Designing a nanobody against a bacterial histidine kinase/HSP90-like ATPase domain-containing protein

The target sequence: MTRHNHISLLPSLRERLRRDSAVPVSPSSSGMGVLLSYTGLVDGDMIAHLVQLAERALHHSPRTRKEVKRATFVLIEAIQNVLHHGHIDDRGDITLYLTLENTPLGYQLHCGNLMEEDTAAQLTERIGELNNLSHSELRKAYIDALCQGGQDVRFGNAGLGLISMAKRTAGPIEFESVPHESGLRMVTLTATIQG

The starting nanobody, numbered sequentially along the chain: EVQLQESGGGLVQAGGSLRLSCAASGRGVDIYNMGWFRQAPGKEREFVAEITAFGDDTYYADSVKGRFTISRDNAKNTVYLQMNSLKPEDTAVYYCAAHLLLERSTRYWGQGTQVTVSS

The predicted pose of the binder on its target:
């Protein structure tokens, strides 16, 4: 697949993954495939529960401890991104669409939520900027943010979380948005974690 | 909601060593990144070192790299700062800090422990 236009959309990614998952199962199917899938409300208390579930699932997959730790970090940062930037509905709730998968390319995290158009545009730009930084530049950006009390002034509200995620992701972080009802965007963040 | 208690400060001669400890308590402390900042008289608080929640990475200020080592014992929810080859300019109040990986994260602070390096 040479095009990237559908890989980060959560509903279309689920559909494409189901179609593609009908392709032959790898010889070691234990621990391959979807490790955790969650669709529902998210708040600060839910993060700890999702992390615990993810850690259990990751420890049953056939990958290194380093890859497990990296995937756990990226998971935490992705959920935090939803909590801080996600659309808050009329009941005061934020909905999270989360899939953690073990694939031949590595662990793959898909994280979706509704988001206001201006916020989605700002995050698209900031993620693009982070994707252009080298590992040493990302480390420096992270240390600079730590020195400034946890905010990354170079990236506005991008903060420590997005920098930390970019540092641990193989290749660029993928972030797509498509129109949704009522002037909102359905956004999907995709990160791949390799050793 | 996270509480941090430093210990291990004191007076030491230049070239000496000291180990600081920070015990963390509170709900969910195991997923916090933890580290150390320091503040010398008349100066702003500055970053010293951080270890991530799962211990997979560490970060150091340039001024302490190679001399200080941060480590973590998650069974005890305790972070250590081993300070070697101490210099008089390392004299400061050392503060333990904890934070989640968030934009605009709330950072929790300990009360601080004094480290004095005599020449």
């Amino acid at each position: 697949m040479t095009r990237h236009n559908h890989i980060s959309l959560l509903p279309s990614l689920r559909e494409r993954l189901r179609r593609d998952s009908a392709v032959p199962v790898s010889p070691s199917s234990s621990g391959m495939g979807v490790l955790l899938s969650y669709t529902g409300l998210v708040d600060g208390d839910m993060i700890a529960h999702l992390v615990q579930l993810a850690e259990r699932a990751l420890h049953h997959s056939p990958r290194t401890r380093k890859e497990v730790k990296r995937a756990t970090f990226v998971l935490i940062e992705a959920i935090q991104n939803v909590l801080h930037h996600g659309h808050i509905d009329d009941r005061g709730d934020i909905t999270l669409y989360l899939t953690l998968e073990n694939t031949p390319l590595g662990y793959q995290l898909h994280c979706g939520n509704l988001m206001e158009e201006d916020t989605a545009a700002q995050l698209t730009e900031r993620i693009g900027e982070l994707n252009n930084l080298s590992h040493s530049e990302l480390r420096k950006a992270y240390i600079d943010a730590l020195c400034q009390g946890g905010q990354d002034v170079r990236f506005g509200n991008a903060g420590l979380g997005l920098i930390s995620m970019a540092k641990r992701t193989a290749g660029p972080i993928e972030f797509e948005s498509v129109p949704h009802e009522s002037g909102l965007r359905m956004v999907t963040l995709t990160a791949t974690i390799q050793g | 909601e996270v509480q941090l208690q430093e210990s291990g400060g004191g007076l030491v001669q230049a070239g000496g060593s000291l180990r600081l400890s920070c015990a963390a308590s509170g709900r969910g402390v195991d997923i916090y990144n933890m580290g150390w900042f320091r503040q010398a008289p008349g100066k702003e608080r500055e970053f010293v070192a951080e270890i991530t929640a799962f211990g997979d990475d560490t970060y150091y200020a340039d001024s302490v790299k190679g001399r200080f080592t941060i480590s973590r014992d998650n069974a005890k929810n305790t972070v250590y700062l081993q300070m070697n080859s101490l210099k008089p300019e390392d004299t400061a109040v050392y503060y333990c800090a904890a934070h989640l990986l968030l934009e605009r994260s709330t950072r929790y602070w300990g009360q601080g422990t004094q480290v004095t390096v005599s020449s």

Every structure and every statement about binding here comes from computational prediction rather than measurement.

1. Ser105Gly, in CDR3, is predicted to boost binding. The serine has no stable contact, and the glycine only grazes the target's Val153. The pose shifts, and the binder's Phe54 leaves the target's Phe73. These contacts don't explain the gain, though a more flexible loop may help at this stage. We carry Gly105 forward.

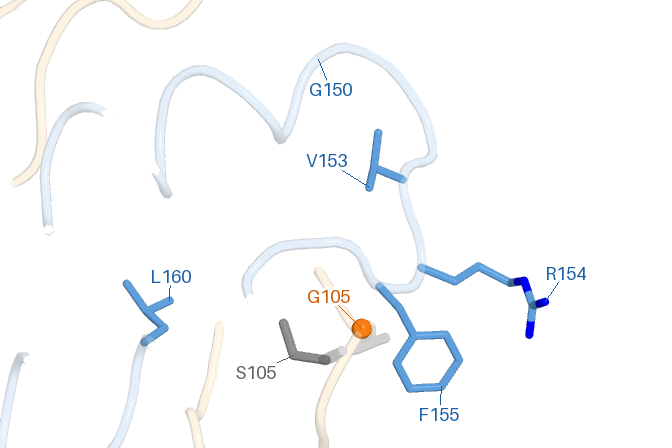
Ser105Gly near the target's Val153 and Phe155, with the old side chain gray, the new one orange and target residues blue. Each close-up shows one of several predicted models, with close polar atoms joined by dashes; the description keeps to bonds found in a majority of the models.

2. With Phe54Leu, in CDR2, predicted affinity is essentially unchanged. Phenylalanine just brushes the target's Lys69, while leucine rests against both Lys69 and Phe73. The closer hydrophobic contact brings no clear benefit, so Phe54 stays.

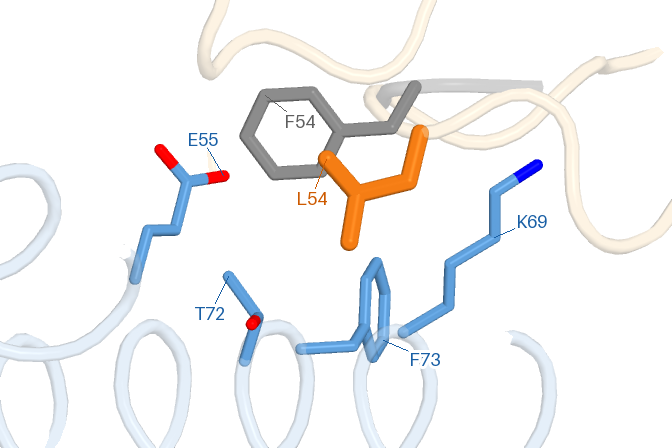
Phe54Leu with the target's Lys69 and Phe73, the old binder overlaid on the new pose.

3. Gly55Asp, also in CDR2, is predicted to be helpful. Glycine has no lasting contact, whereas aspartate forms a salt bridge with the target's Arg168, taking over from the binder's Asp56. Position 55 may offer better geometry, or the extra negative charge may suit this basic patch. This becomes the best design so far.

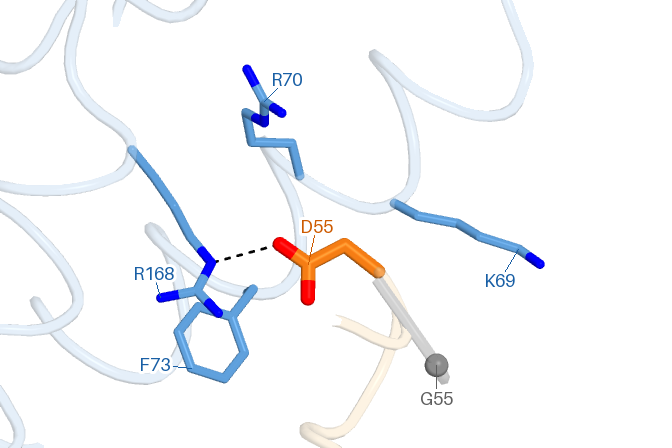
Gly55Asp with the target's Arg70 and Arg168, the old binder overlaid on the new pose.

4. Arg107Leu, in CDR3, is predicted to be harmless but no improvement. Arginine skims the target's Leu146, Gly149 and Gly150. Leucine instead lies against the target's Phe155, and the binder's Leu102 picks up the target's Gln80. This peripheral position seems to contribute little, and we keep Arg107.

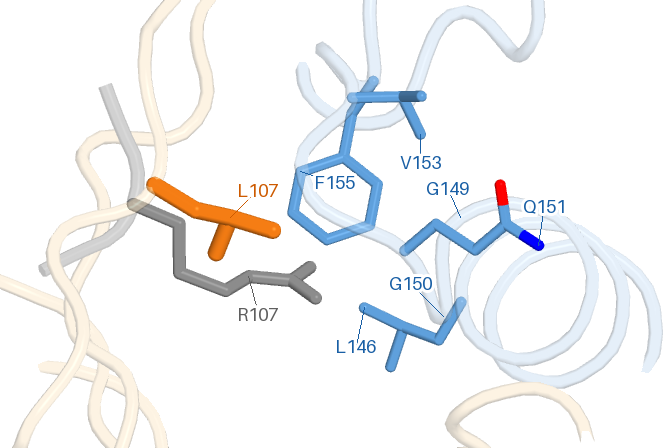
Arg107Leu near the target's Leu146, Gly149, Gly150 and Phe155.

5. Arg27Gln + Asp55Phe is predicted to diminish binding sharply. In CDR1, position 27 loses a faint contact with the target's Asp45. Position 55 trades its salt bridge for packing against the target's Lys69, Arg70 and Arg168. The binder's Phe54 gains a backbone hydrogen bond to Lys69, but its Thr52 leaves the target's Phe73, and its Asp57 loses salt bridges to the target's Arg139 and Lys167. Lost charge pairing is a plausible cause, though the mutations aren't separated. We drop both.

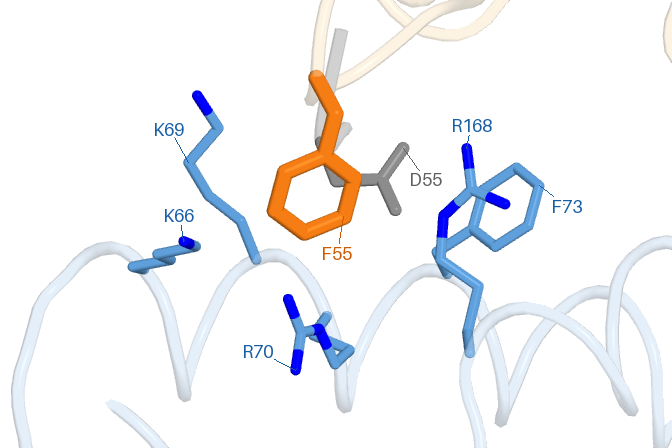
Asp55Phe beside the target's Lys69, Arg70 and Arg168.

6. For Thr52Asp + Leu101His, predicted affinity is lower. In CDR2, Thr52 touches the target's Phe73 and hydrogen bonds to Arg168; aspartate instead forms salt bridges with Lys167 and Arg168. In CDR3, Leu101 lies against the target's Gln80; histidine meets Glu77, Tyr142, Leu160 and Ser164, hydrogen bonding to the first two. But the pose moves, the binder's Phe54 leaves the target's Thr72 and Ile76, and its Asp55 loses Arg168. The new polar contacts apparently fail to repay those losses, and neither mutation is kept.

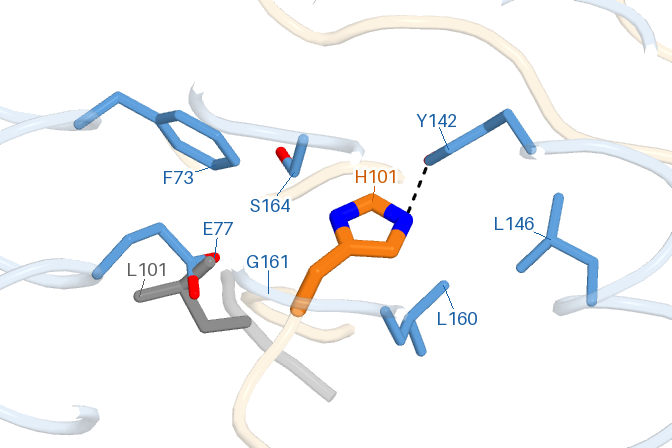
Leu101His with the target's Glu77, Tyr142, Leu160 and Ser164, the old binder overlaid on the new pose.

7. Asp57Lys + Arg107Ser is predicted to be very harmful. Beforehand, Asp57 in CDR2 pairs with the target's Arg139, Lys167 and Arg168, while Arg107 makes only glancing contacts. Afterwards, the binder cannot be placed reliably, so new contacts are unknown. A lysine facing that basic cluster should be repelled, making it the likelier culprit, although it isn't tested alone. We discard the pair.

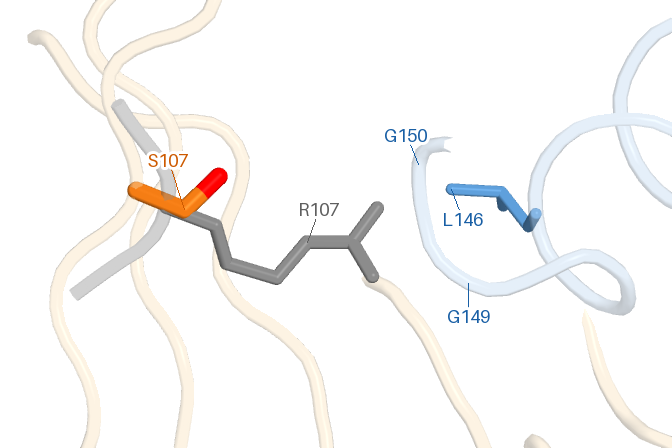
Arg107Ser near the target's Leu146, Gly149 and Gly150, the variant overlaid on the earlier design's pose.

8. Phe54Ile is predicted to diminish binding. In the best design so far, Phe54 spans the target's Lys69, Thr72, Phe73 and Ile76; isoleucine reaches Phe73 and Arg168. The binder's Ile31 gains contact with Phe73 as its Thr52 loses it, and its Asp55 adds a salt bridge to the target's Arg70. Since leucine is tolerated in design 2, isoleucine's branching near the backbone may be the problem. Phe54 remains.

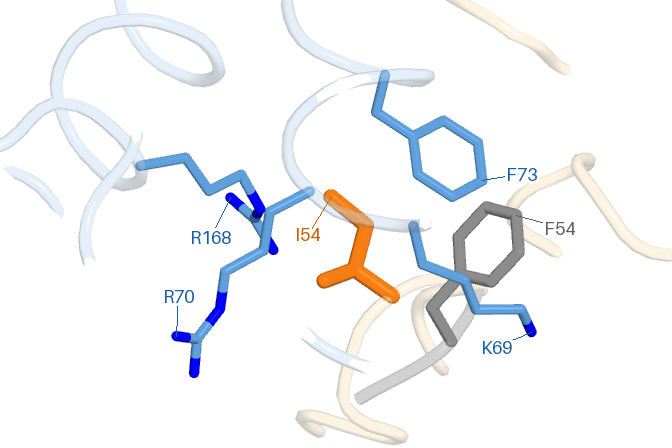
Phe54Ile with the target's Phe73 and Arg168, the old binder overlaid on the new pose.

9. With Ile31Tyr + Asp57Glu, predicted affinity is higher. In CDR1, Ile31 has no consistent partner, but tyrosine sets its ring against the target's Val51 and Ile76 and hydrogen bonds to Glu55. Position 57 stays acidic, and in this model its salt bridge goes to the target's Arg70 rather than Arg139, Lys167 and Arg168. The binder's Leu101 and Arg104 also gain contacts with the target's Ile76 and Gln80, respectively. Tyrosine seems well suited to this mixed nonpolar and polar surface, but we can't divide the credit. Both mutations go forward.

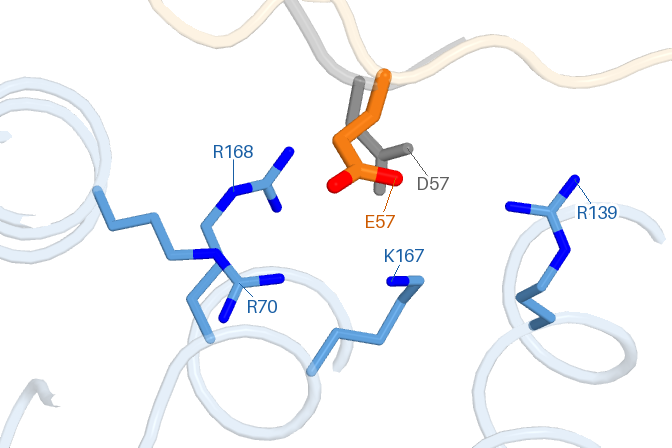
Asp57Glu among the target's Arg70, Arg139, Lys167 and Arg168.

10. Asp30Arg + Phe54Leu is predicted to boost binding. In CDR1, Asp30 has no regular contact, whereas arginine forms a salt bridge with the target's Glu55. Leu54 holds on to the target's Thr72 and Phe73 but gives up Lys69 and Ile76. Phe54Leu alone is neutral in design 2, which points toward the new charge pair, although the background has since changed. This is now the best design so far.

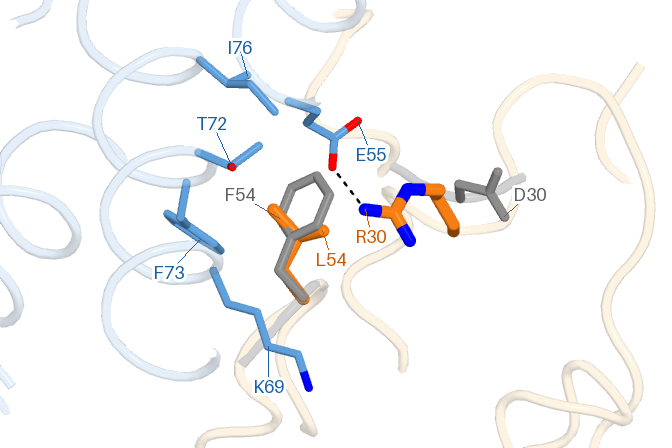
Asp30Arg + Phe54Leu with the target's Glu55, Thr72 and Phe73.

11. Gly105Ser, restoring the original residue, leaves predicted affinity about the same. Glycine is only lightly in contact with the target's Asn157, while serine sits against it and adds a hydrogen bond. Glycine's earlier advantage therefore seems to depend on its surroundings. With nothing clearly gained, Gly105 stays.

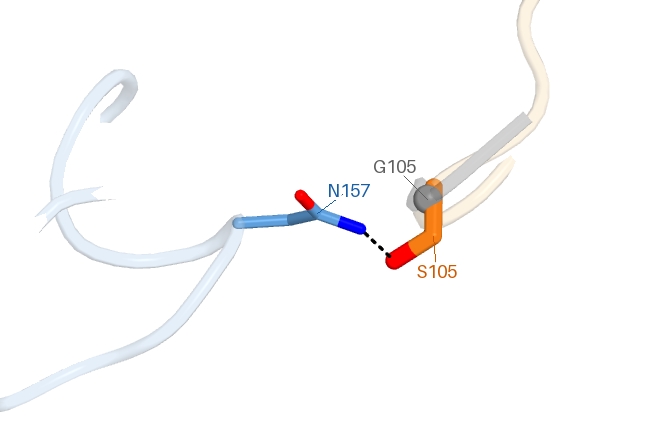
Gly105Ser beside the target's Asn157.

12. Glu50Ile, in CDR2, is predicted to be harmful. Glutamate lies against the target's Tyr142 and Leu146 and hydrogen bonds to the tyrosine. Isoleucine retains only Leu146. Even on this largely hydrophobic patch, a polar partner for Tyr142 appears to matter, so we keep Glu50.

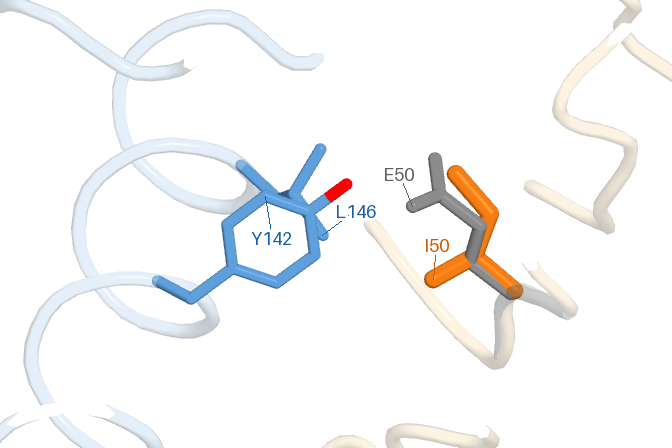
Glu50Ile with the target's Tyr142 and Leu146.

13. For Leu54Arg + Tyr59Trp, both in CDR2, predicted affinity is far lower. Leu54 normally covers the target's Thr72 and Phe73, while Tyr59 nestles against Arg139, Tyr142, Ile143 and Lys167, hydrogen bonding to that lysine. The variant yields no trustworthy binding mode. Arginine brings positive charge near a basic surface, and tryptophan is bulkier and lacks the hydroxyl, so either could be responsible. Neither is retained.

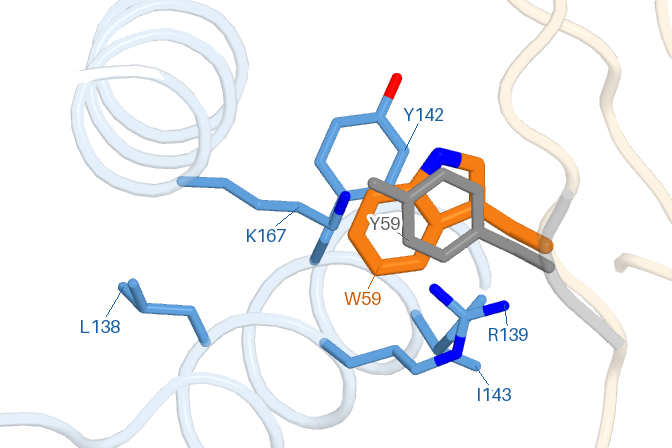
Tyr59Trp near the target's Arg139, Tyr142, Ile143 and Lys167.

14. His99Tyr + Leu101Phe, both in CDR3, is predicted to diminish binding greatly. His99 has no persistent contact, and tyrosine only brushes the target's Leu146. Leu101 fits against the target's Phe73 and Ile76, with a backbone hydrogen bond to Gln80; phenylalanine merely grazes Glu77. The pose changes, and the binder's Leu102 loses the target's Ile47 and Ile76 and its own backbone bond to Gln80. One or both larger rings may unseat the loop. We leave both behind.

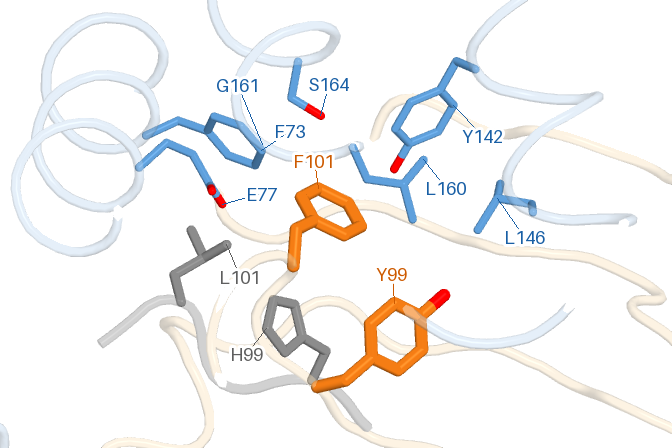
His99Tyr + Leu101Phe near the target's Phe73, Glu77 and Leu146, the old binder overlaid on the new pose.

15. Leu101Gly is predicted to be severely harmful. Glycine loses leucine's hold on the target's Phe73, Ile76 and Gln80, leaving faint contacts with Glu77 and Gln80. As the pose shifts, the binder's Thr52, Tyr59 and Leu100 gain contacts with the target's Phe73, Leu146 and Gln80, respectively. However, its Glu50 loses packing with the target's Tyr142, its Glu57 loses Arg70, and its Leu102 loses Ile47. The leucine side chain appears to anchor the loop, and it stays.

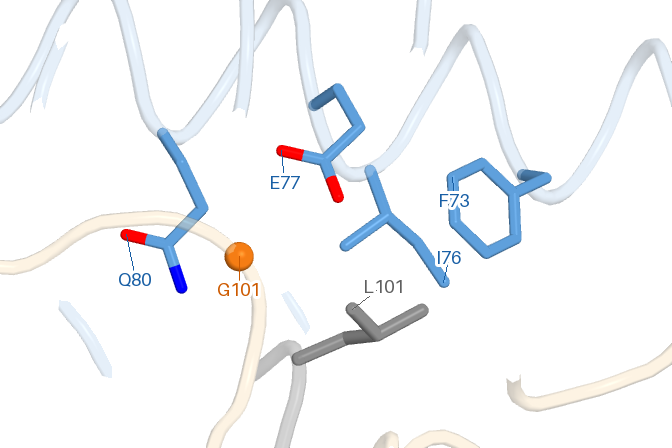
Leu101Gly with the target's Phe73, Ile76, Glu77 and Gln80.

The best overall is design 10, carrying Asp30Arg + Ile31Tyr + Phe54Leu + Gly55Asp + Asp57Glu + Ser105Gly. Its interface is modelled confidently, and its predicted affinity is far higher than that of the starting nanobody.

Its sequence: EVQLQESGGGLVQAGGSLRLSCAASGRGVRYYNMGWFRQAPGKEREFVAEITALDDETYYADSVKGRFTISRDNAKNTVYLQMNSLKPEDTAVYYCAAHLLLERGTRYWGQGTQVTVSS

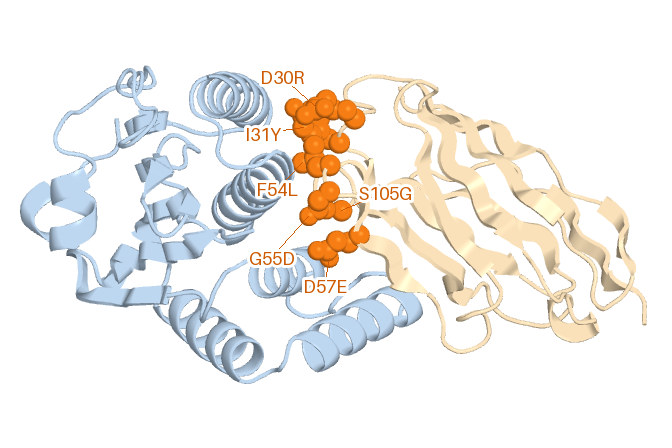
The final complex, with the target pale blue, the binder pale orange and side chains that differ from the start as orange spheres.

So what does this target want? The predictions favor acidic side chains at binder positions 55 and 57, facing the target's Arg70, Lys167 and Arg168. They favor leucines at binder positions 101 and 102, covering the target's Ile47, Phe73 and Ile76 while their backbones bond to Gln80, and leucine or phenylalanine at 54. The binder's Arg30 and Tyr31, each introduced alongside another mutation, complement the target's Glu55. Its Glu50 supplies a hydrogen bond to the target's Tyr142, with Tyr59 packed alongside. The binder's Phe47 on the target's Leu146 and Cys147, and its Arg104 paired with the target's Glu77, also contribute contacts but are never varied.

The predictions argue against isoleucine at binder positions 50 and 54 and against removing the side chain at 101. Less certainly, since these come in pairs, they disfavor positive charge at 54 or 57, aspartate at 52, phenylalanine at 55, tryptophan at 59 and rings at 101. Extra contacts at 105 or 107 bring no clear predicted gain.